The starting design is a nanobody of 116 residues, set against an intradiol ring-cleavage dioxygenase domain-containing protein from Paracoccus. All structures and binding outcomes here are computed, and none is measured.

Target, possibly a single domain: MIDRRQLLQSLALAAPSVLGIGAVGQALAQEARAAHLIAANVCQLTPKTTEGPFYFDPRLMRGDIRDGKRGHPMALRLQVVDAACRPIEGARVDIWHCDAQGNYSGYPGQEQGDMRGTTFLRGAQMTNQAGRVAFRSIWPGWYRGRTAHVHFKVLLGQRDLLTGQIFFPDRFSRAVFDQLPDYARASTRGRIFNDQDGIARRAGQGAYAEVTQVEGGFDAAMVIGLAGDRAALL

Starting nanobody, numbered sequentially like the target: EVQLVESGGGQVETGGSLRLSCQASGSLSDLSLVAWFRQRPGKEREFVATIIISSGKTTYGSSVKGRFTISRDNAKSTVYLQMNSLKPEDTAVYYCYAQEGIDSSWGQGTQVTVSS

The two are predicted to dock like this:
């Protein structure tokens, strides 16, 4: 049985995690609570970012995407809303990310060799009436030239509405990469964090998850804000 | 852990109809959505229809829209797929899928064969 106490703590929206919370930060947190949003990045548009070279659609409808991969547990909770913070139900959310050692399923020529024929750390869920999906995964590893990230697509019907990336506060990635054996690397050459990654630097708050440490791992929550008029999206 | 049992598959001629049933082991109100997927011979599993339990909102794949209808009976803890105007291309194993939070469950599947 899933630990519902941890899930409920995650749904009880944390105040903005930035030190020096001012009147704007408090107002955004209040709007998130009133709109029943899972994170305080309220009504911020999530930017389109590069898909990168590693997407394929495995057609795997599943919430648990770990597929036997070792790593630090992460509950990833996403909520899809329109520009007015109204939930979008019935959308498909695909996610994919690298394993603890920086390798993507399905592709050859990666540090740990040939991953063709595998589908680990890929999956899709449909948003419920509150626009929400949830995944059980692991913290993504790093690979040369990129900060830790999770890729996503939002589709409604057959329409690809948004392709983006989810970024995380560096302090969590540093703790994982420096302390946990599954993430240990022979060299940290080419390891970068958010301030060195051009995509993450330009993405703005709408692409950063709120992360809390919970029993058994991390809980990461983000609101995905779609641009455009609701009628055009639907 | 919810368990799903599909039934109602079989053979039917082109233009015919079938109704599939998916019985859940617990109350449907414990689920956020139930969906039908299918796997045609030699193809990957594909989306057919979904129903969001709390709202009753339905969504259909483009190839079945207008021909298939998903519905539910909360008292029987059952979700249905009414399939009309069947085509040979609808021949597949049909799977029931249920989702609640992180949890996802699949049924074992029921075969539908549409003869020309």
């Amino acid at each position: 049985m899933i630990d519902r106490r941890q899930l409920l703590q995650s749904l009880a929206l944390a105040a903005p995690s930035v030190l020096g919370i001012g009147a704007v930060g408090q107002a955004l947190a209040q709007e998130a609570r009133a709109a029943h949003l899972i994170a305080a990045n309220v009504c911020q548009l999530t930017p389109k970012t590069t898909e990168g070279p590693f997407y394929f659609d495995p057609r795997l409808m599943r919430g648990d995407i770990r597929d036997g991969k070792r790593g630090h547990p992460m509950a990833l909770r996403l909520q899809v809303v329109d520009a007015a913070c109204r939930p979008i139900e019935g959308a498909r959310v695909d996610i994919w990310h690298c394993d603890a050692q920086g390798n993507y399923s399905g592709y050859p020529g990666q540090e740990q060799g040939d991953m063709r024929g595998t589908t680990f750390l890929r999956g899709a869920q449909m948003t419920n009436q509150a626009g929400r999906v949830a995944f059980r995964s692991i913290w993504p590893g790093w690979y040369r030239g990129r900060t830790a990230h999770v890729h996503f697509k939002v589709l409604l019907g057959q329409r690809d509405l948004l392709t983006g990336q989810i970024f995380f506060p560096d302090r969590f990635s540093r703790a994982v990469f420096d302390q946990l054996p599954d993430y240990a690397r022979a060299s940290t050459r080419g390891r970068i964090f958010n301030d060195q990654d051009g995509i993450a630097r330009r993405a703005g708050q709408g692409a950063y998850a709120e992360v809390t440490q919970v029993e058994g791992g991390f809980d990461a929550a983000m609101v995905i804000g779609l641009a455009g008029d609701r009628a055009a999206l639907l | 852990e919810v368990q799903l049992v599909e039934s109602g598959g079989g053979q039917v001629e082109t233009g015919g109809s079938l109704r599939l049933s998916c019985q859940a082991s617990g109350s449907l109100s414990d689920l956020s959505l139930v969906a039908w997927f299918r796997q045609r011979p030699g193809k990957e599993r594909e989306f057919v229809a979904t129903i969001i339990i709390s709202s009753g909102k339905t969504t259909y794949g483009s190839s079945v829209k207008g021909r298939f209808t998903i519905s539910r009976d909360n008292a029987k803890s059952t979700v249905y797929l009414q399939m009309n105007s069947l085509k040979p291309e609808d021949t597949a194993v049909y799977y029931c899928y249920a989702q609640e939070g992180i949890d996802s469950s699949w049924g074992q599947g029921t075969q539908v064969t549409v003869s020309s």

The nanobody's CDR3 lies against target strands. Its Tyr97, Gln99, Gly101 and Ser104 all hydrogen bond to target Gln125, while its Ile102 rests on Ala134, Phe135 and Arg136. Leu33 in CDR1 meets target Met126, and CDR2 reaches the loop residues Glu89 and Gln129, with Lys57 forming a salt bridge to Glu89. From the framework, Phe37 and Trp106 lie against target Met61, and Glu44 pairs with target Arg59.

Each design is compared with the template, the best design so far.

## Design 1: Ser104His

Ser104 in CDR3 hydrogen bonds to target Gln125 and the backbone of target Gly63. What happens when histidine takes its place?

Prediction: The design ranks lower, and the model cannot place it reliably. Histidine can form hydrogen bonds, but its ring is probably too bulky to reproduce those of serine's small hydroxyl.

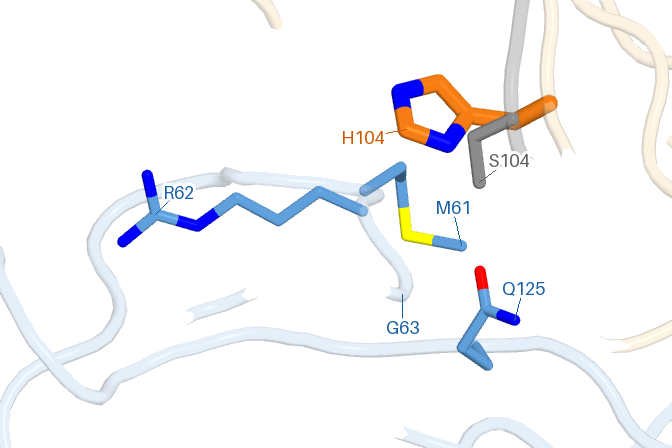
Ser104His near target Gly63 and Gln125, with the old side chain gray, the new one orange and target residues blue. In every panel, a dashed line is a polar contact in that particular model; a bond that most other predictions lack is treated as absent in the text.

## Design 2: Gln99Leu

Gln99 in CDR3 lies against target Gln125 and hydrogen bonds to the backbone of Met126. How does leucine fare here?

Prediction: Leucine is predicted to impair binding, and no dependable complex emerges. It is similar in size but has no amide, so it may leave the target's backbone without a polar partner.

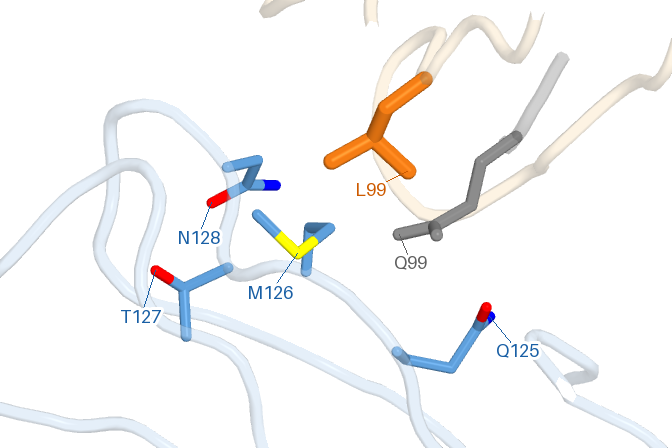
Gln99Leu beside target Gln125 and Met126.

## Design 3: Leu33Glu and Ser104Thr

Leu33 touches target Met126, and Ser104 bonds to target Gly63 and Gln125. What follows from glutamate at the first position and threonine at the second?

Prediction: Predicted affinity is lower, and the binding orientation is uncertain. A charge beside methionine could be costly, as could threonine's extra methyl group, but the two effects cannot be separated.

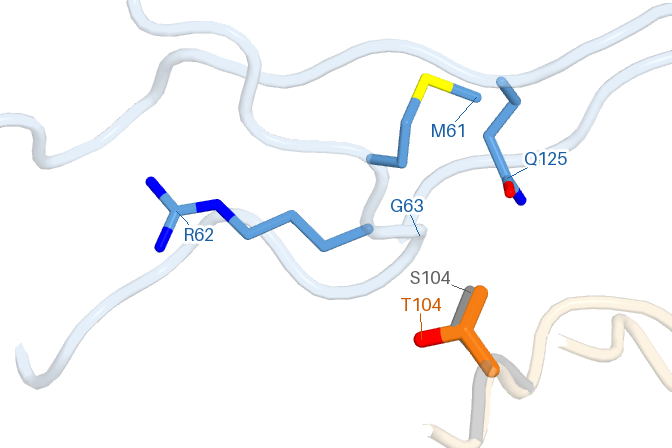
Ser104Thr near target Gly63 and Gln125, with the variant laid onto the template's pose.

## Design 4: Ile102Phe

Ile102 in CDR3 rests on target Ala134, Phe135 and Arg136. What does an aromatic ring do there?

Prediction: Predicted affinity is much higher, and this design becomes the template. Phe102 keeps those contacts and also reaches target Ala75 and Arg77. The broad ring likely covers more of the strand surface, where alanines and the hydrocarbon stems of arginines offer nonpolar contact. Elsewhere, the binder's Ser104 now touches target Arg62, and its Trp106 hydrogen bonds to the backbone of Met61.

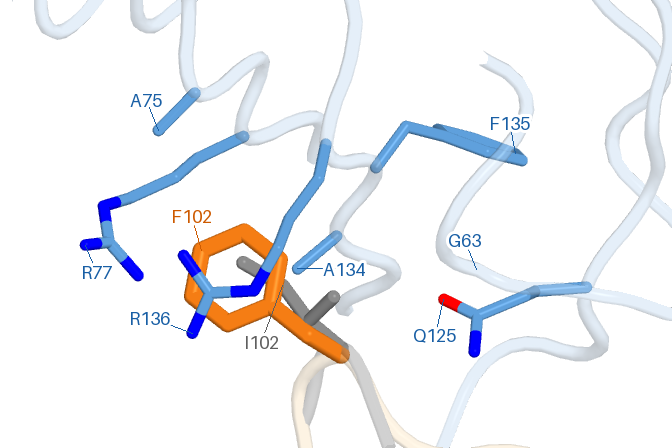
Ile102Phe among target Ala75, Arg77, Ala134, Phe135 and Arg136.

## Design 5: Tyr97Asp and Phe102Asp

Tyr97 in CDR3 lies against target Met61, and Phe102 covers the patch that includes target Arg77 and Arg136. What if both become aspartate?

Prediction: The design ranks far lower and has no well-defined pose. Any attraction to the arginines apparently fails to make up for losing two rings, though neither replacement can be blamed alone.

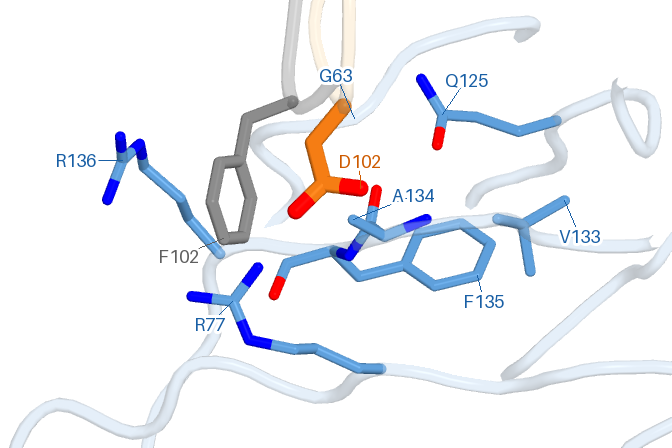
Phe102Asp near target Arg77 and Arg136, with the variant laid onto the template's pose.

## Design 6: Gly101Leu and Ser104Ile

Gly101 in CDR3 bonds through its backbone to target Gln125. Ser104 touches target Arg62 and bonds to Gly63 and Gln125. How do leucine and isoleucine, respectively, compare?

Prediction: Together they are predicted to impair binding severely, leaving the nanobody's placement unresolved. Isoleucine removes a hydrogen-bonding hydroxyl, and leucine may crowd or reshape the loop. Either could account for the fall.

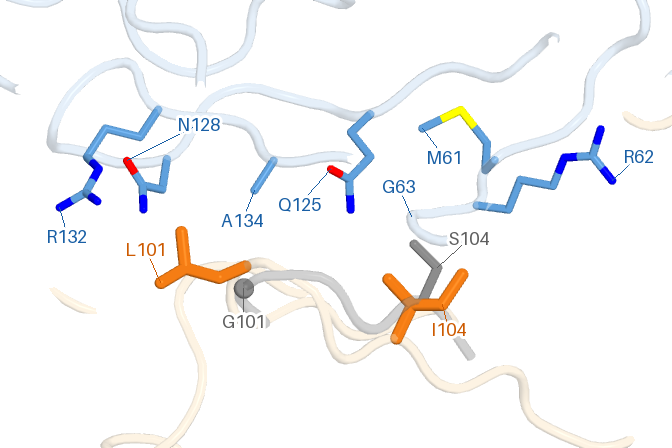
Gly101Leu and Ser104Ile with target Arg62, Gly63, Gln125 and Ala134.

## Design 7: Ser104His

With Phe102 in the template, Ser104 touches target Arg62 as well as bonding to Gly63 and Gln125. How does histidine do in this setting?

Prediction: Predicted affinity is far lower, again without a trustworthy pose. The added contacts around Phe102 do not seem to relax the need for a small side chain at 104.

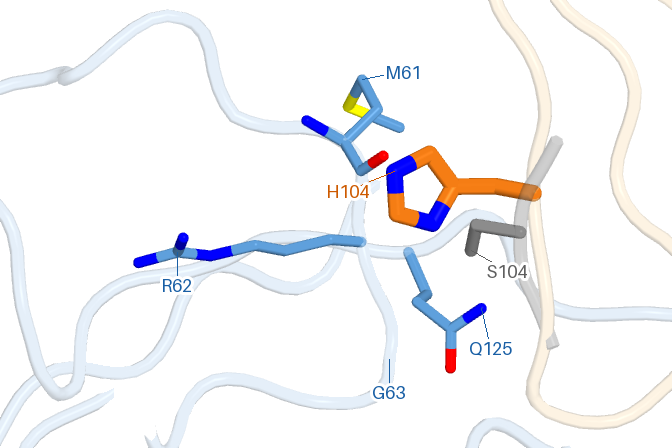
Ser104His beside target Met61, Arg62, Gly63 and Gln125.

## Design 8: Gln99Phe

Gln99 meets target Gln125 and the backbone of Met126. What is the effect of phenylalanine at this CDR3 position?

Prediction: This design ranks far lower, and the model settles on no clear complex. Phenylalanine and leucine differ in shape but both lack a polar side-chain group, which suggests that glutamine's hydrogen bond matters.

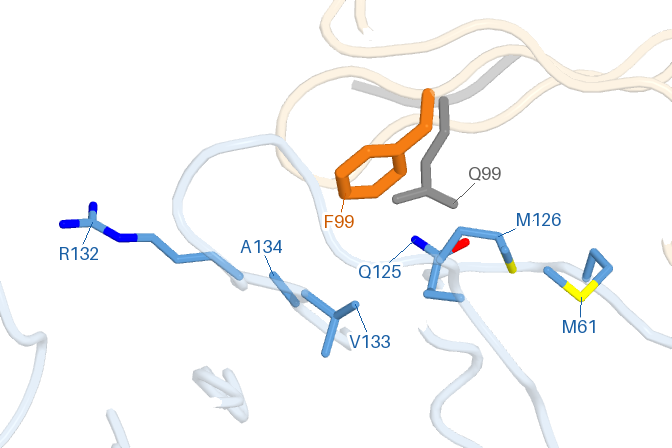
Gln99Phe near target Met61, Gln125, Met126 and Ala134.

## Design 9: Leu33Arg

Leu33 in CDR1 makes a nonpolar contact with target Met126. What changes with arginine?

Prediction: Arginine is predicted to impair binding greatly, and how the design would sit is unclear. A long, charged side chain is probably hard to accommodate against methionine, which offers no opposite charge.

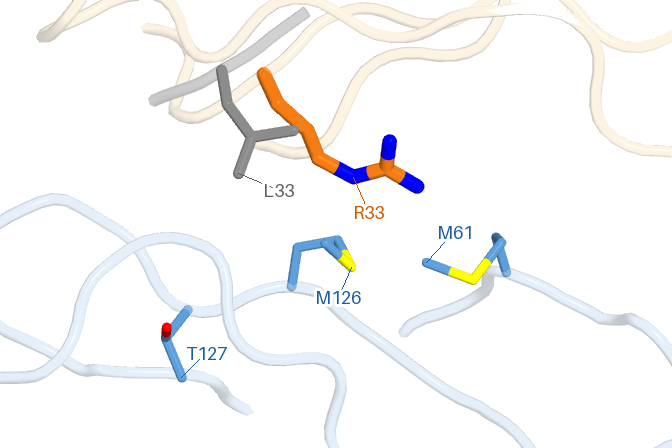
Leu33Arg near target Met61, Met126 and Thr127.

## Design 10: Leu33Asn

Leu33 still rests on target Met126 in the template. How does asparagine compare?

Prediction: Predicted affinity is about the same, and the template keeps leucine. Asn33 only grazes target Met126, Thr127 and Asn128, while the binder's Ile52 picks up contact with Glu89. Close nonpolar packing at 33 therefore seems dispensable, and arginine's difficulty more likely lies in its length or charge.

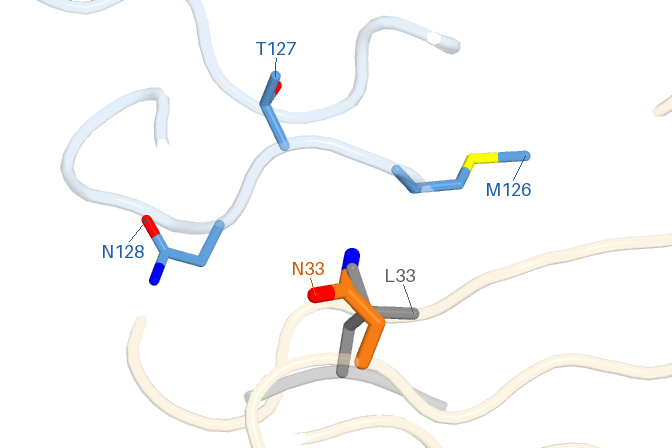
Leu33Asn beside target Met126, Thr127 and Asn128.

## Design 11: Ser104Tyr

Ser104 sits against target Arg62 and bonds to Gly63 and Gln125. Tyrosine also carries a hydroxyl, so how does it rank?

Prediction: It ranks far lower, with no reliable pose. The ring holds the hydroxyl much farther from the backbone, probably beyond serine's partners. Every design that replaces Ser104 with something larger has ranked lower, consistent with a tight polar site.

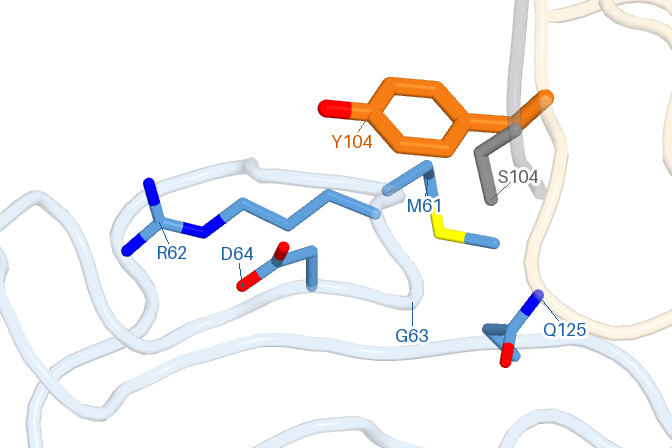
Ser104Tyr near target Arg62, Gly63, Asp64 and Gln125.

## Design 12: Gly101Asn

Gly101 has no side chain and bonds to target Gln125 through its backbone. What does asparagine bring?

Prediction: The ranking is essentially unchanged, and glycine stays. Asn101 makes the same backbone hydrogen bond, which may explain why the replacement matters so little. Glycine is thus not strictly required, although this does not settle whether leucine alone would fit.

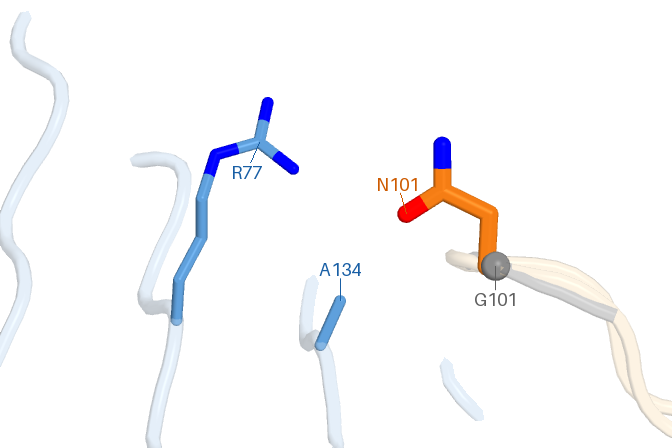
Gly101Asn near target Arg77 and Ala134.

## Design 13: Ser54Leu

Ser54 in CDR2 hydrogen bonds to Gln129 in a target loop. What happens when leucine replaces it?

Prediction: Leucine is predicted to improve binding and joins the template. Leu54 lies against Gln129 in place of the hydrogen bond. The binder's Ile52 also gains contact with target Asn128, and its Ser55 bonds to Glu89. The old bond may have been worth little in competition with water, and the gain could come from both leucine's larger surface and its neighbors' new contacts.

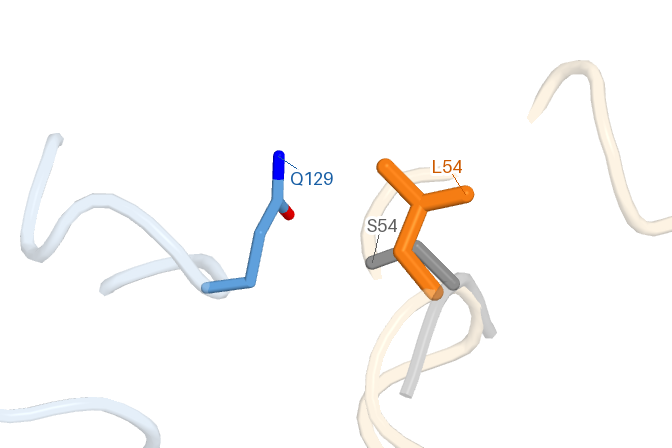
Ser54Leu beside target Gln129.

## Design 14: Thr50Val and Thr59Ile

In CDR2, Thr50 touches target Met126, while Thr59 has no consistent contact with the target. What do valine at 50 and isoleucine at 59 do?

Prediction: Predicted affinity is higher, and both replacements are carried forward. Val50 stays against Met126, and Ile59 reaches target Gly90. The binder's Phe37 and Tyr97 now meet Met126 too. Valine exchanges threonine's hydroxyl for a methyl, plausibly giving the methionine more nonpolar surroundings, while isoleucine can approach a glycine closely. Their separate contributions are unknown.

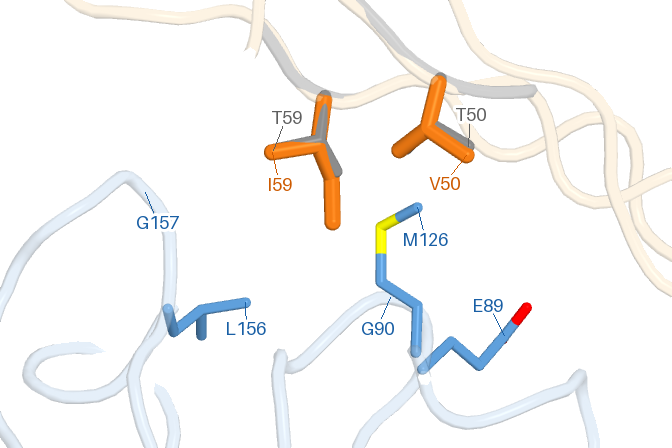
Thr50Val and Thr59Ile with target Glu89, Gly90, Met126 and Leu156.

## Design 15: Ile59Leu

The binder's Ile59 rests on target Gly90. How does its isomer leucine compare?

Prediction: The two rank about equally, so isoleucine remains. Leu59 touches the same glycine, and the binder's Gln99 gains a hydrogen bond to target Gln125 without an evident benefit. This contact seems indifferent to where the side chain branches.

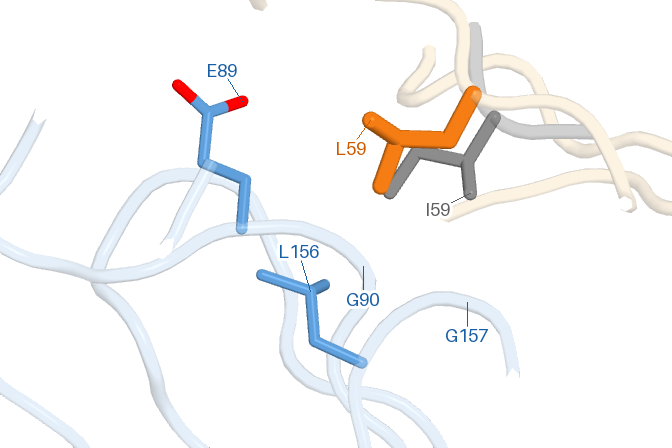
Ile59Leu near target Glu89, Gly90, Leu156 and Gly157.

## What the target asks of a binder

The best design overall is Design 14, which carries Thr50Val, Ser54Leu, Thr59Ile and Ile102Phe. It ranks far higher than the start, and its interface is modelled with confidence.

Its sequence: EVQLVESGGGQVETGGSLRLSCQASGSLSDLSLVAWFRQRPGKEREFVAVIIILSGKTIYGSSVKGRFTISRDNAKSTVYLQMNSLKPEDTAVYYCYAQEGFDSSWGQGTQVTVSS

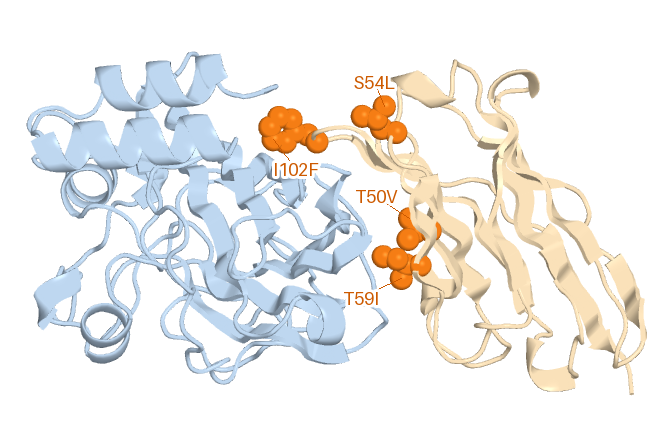
The whole final complex, with the target pale blue, the binder pale orange and the side chains that differ from the start as orange spheres.

The predictions favor a polar center surrounded by nonpolar contacts. At the center, the binder's Tyr97, Ser104 and the backbone of Gly101 hydrogen bond to target Gln125, while Gln99 and Ser104 bond to the target backbone at Met126 and Gly63. Glutamine is favored at 99 and a small serine at 104, whereas 101 accepts glycine or asparagine.

Around this center, phenylalanine at 102 gives the largest predicted gain, spanning target Ala75, Arg77, Ala134, Phe135 and Arg136. The binder's Phe37, Tyr97 and Trp106 cover target Met61, and its Leu33, Phe37, Val50 and Tyr97 gather around Met126. In CDR2, the predictions favor leucine at 54 against target Gln129, and valine at 50 together with isoleucine or leucine at 59 against target Gly90.

They disfavor rings at 104, leucine or phenylalanine at 99, and arginine at 33, where the smaller, uncharged asparagine is tolerated. Exchanging both aromatic side chains at 97 and 102 for aspartate is also best avoided, even with target arginines close to 102.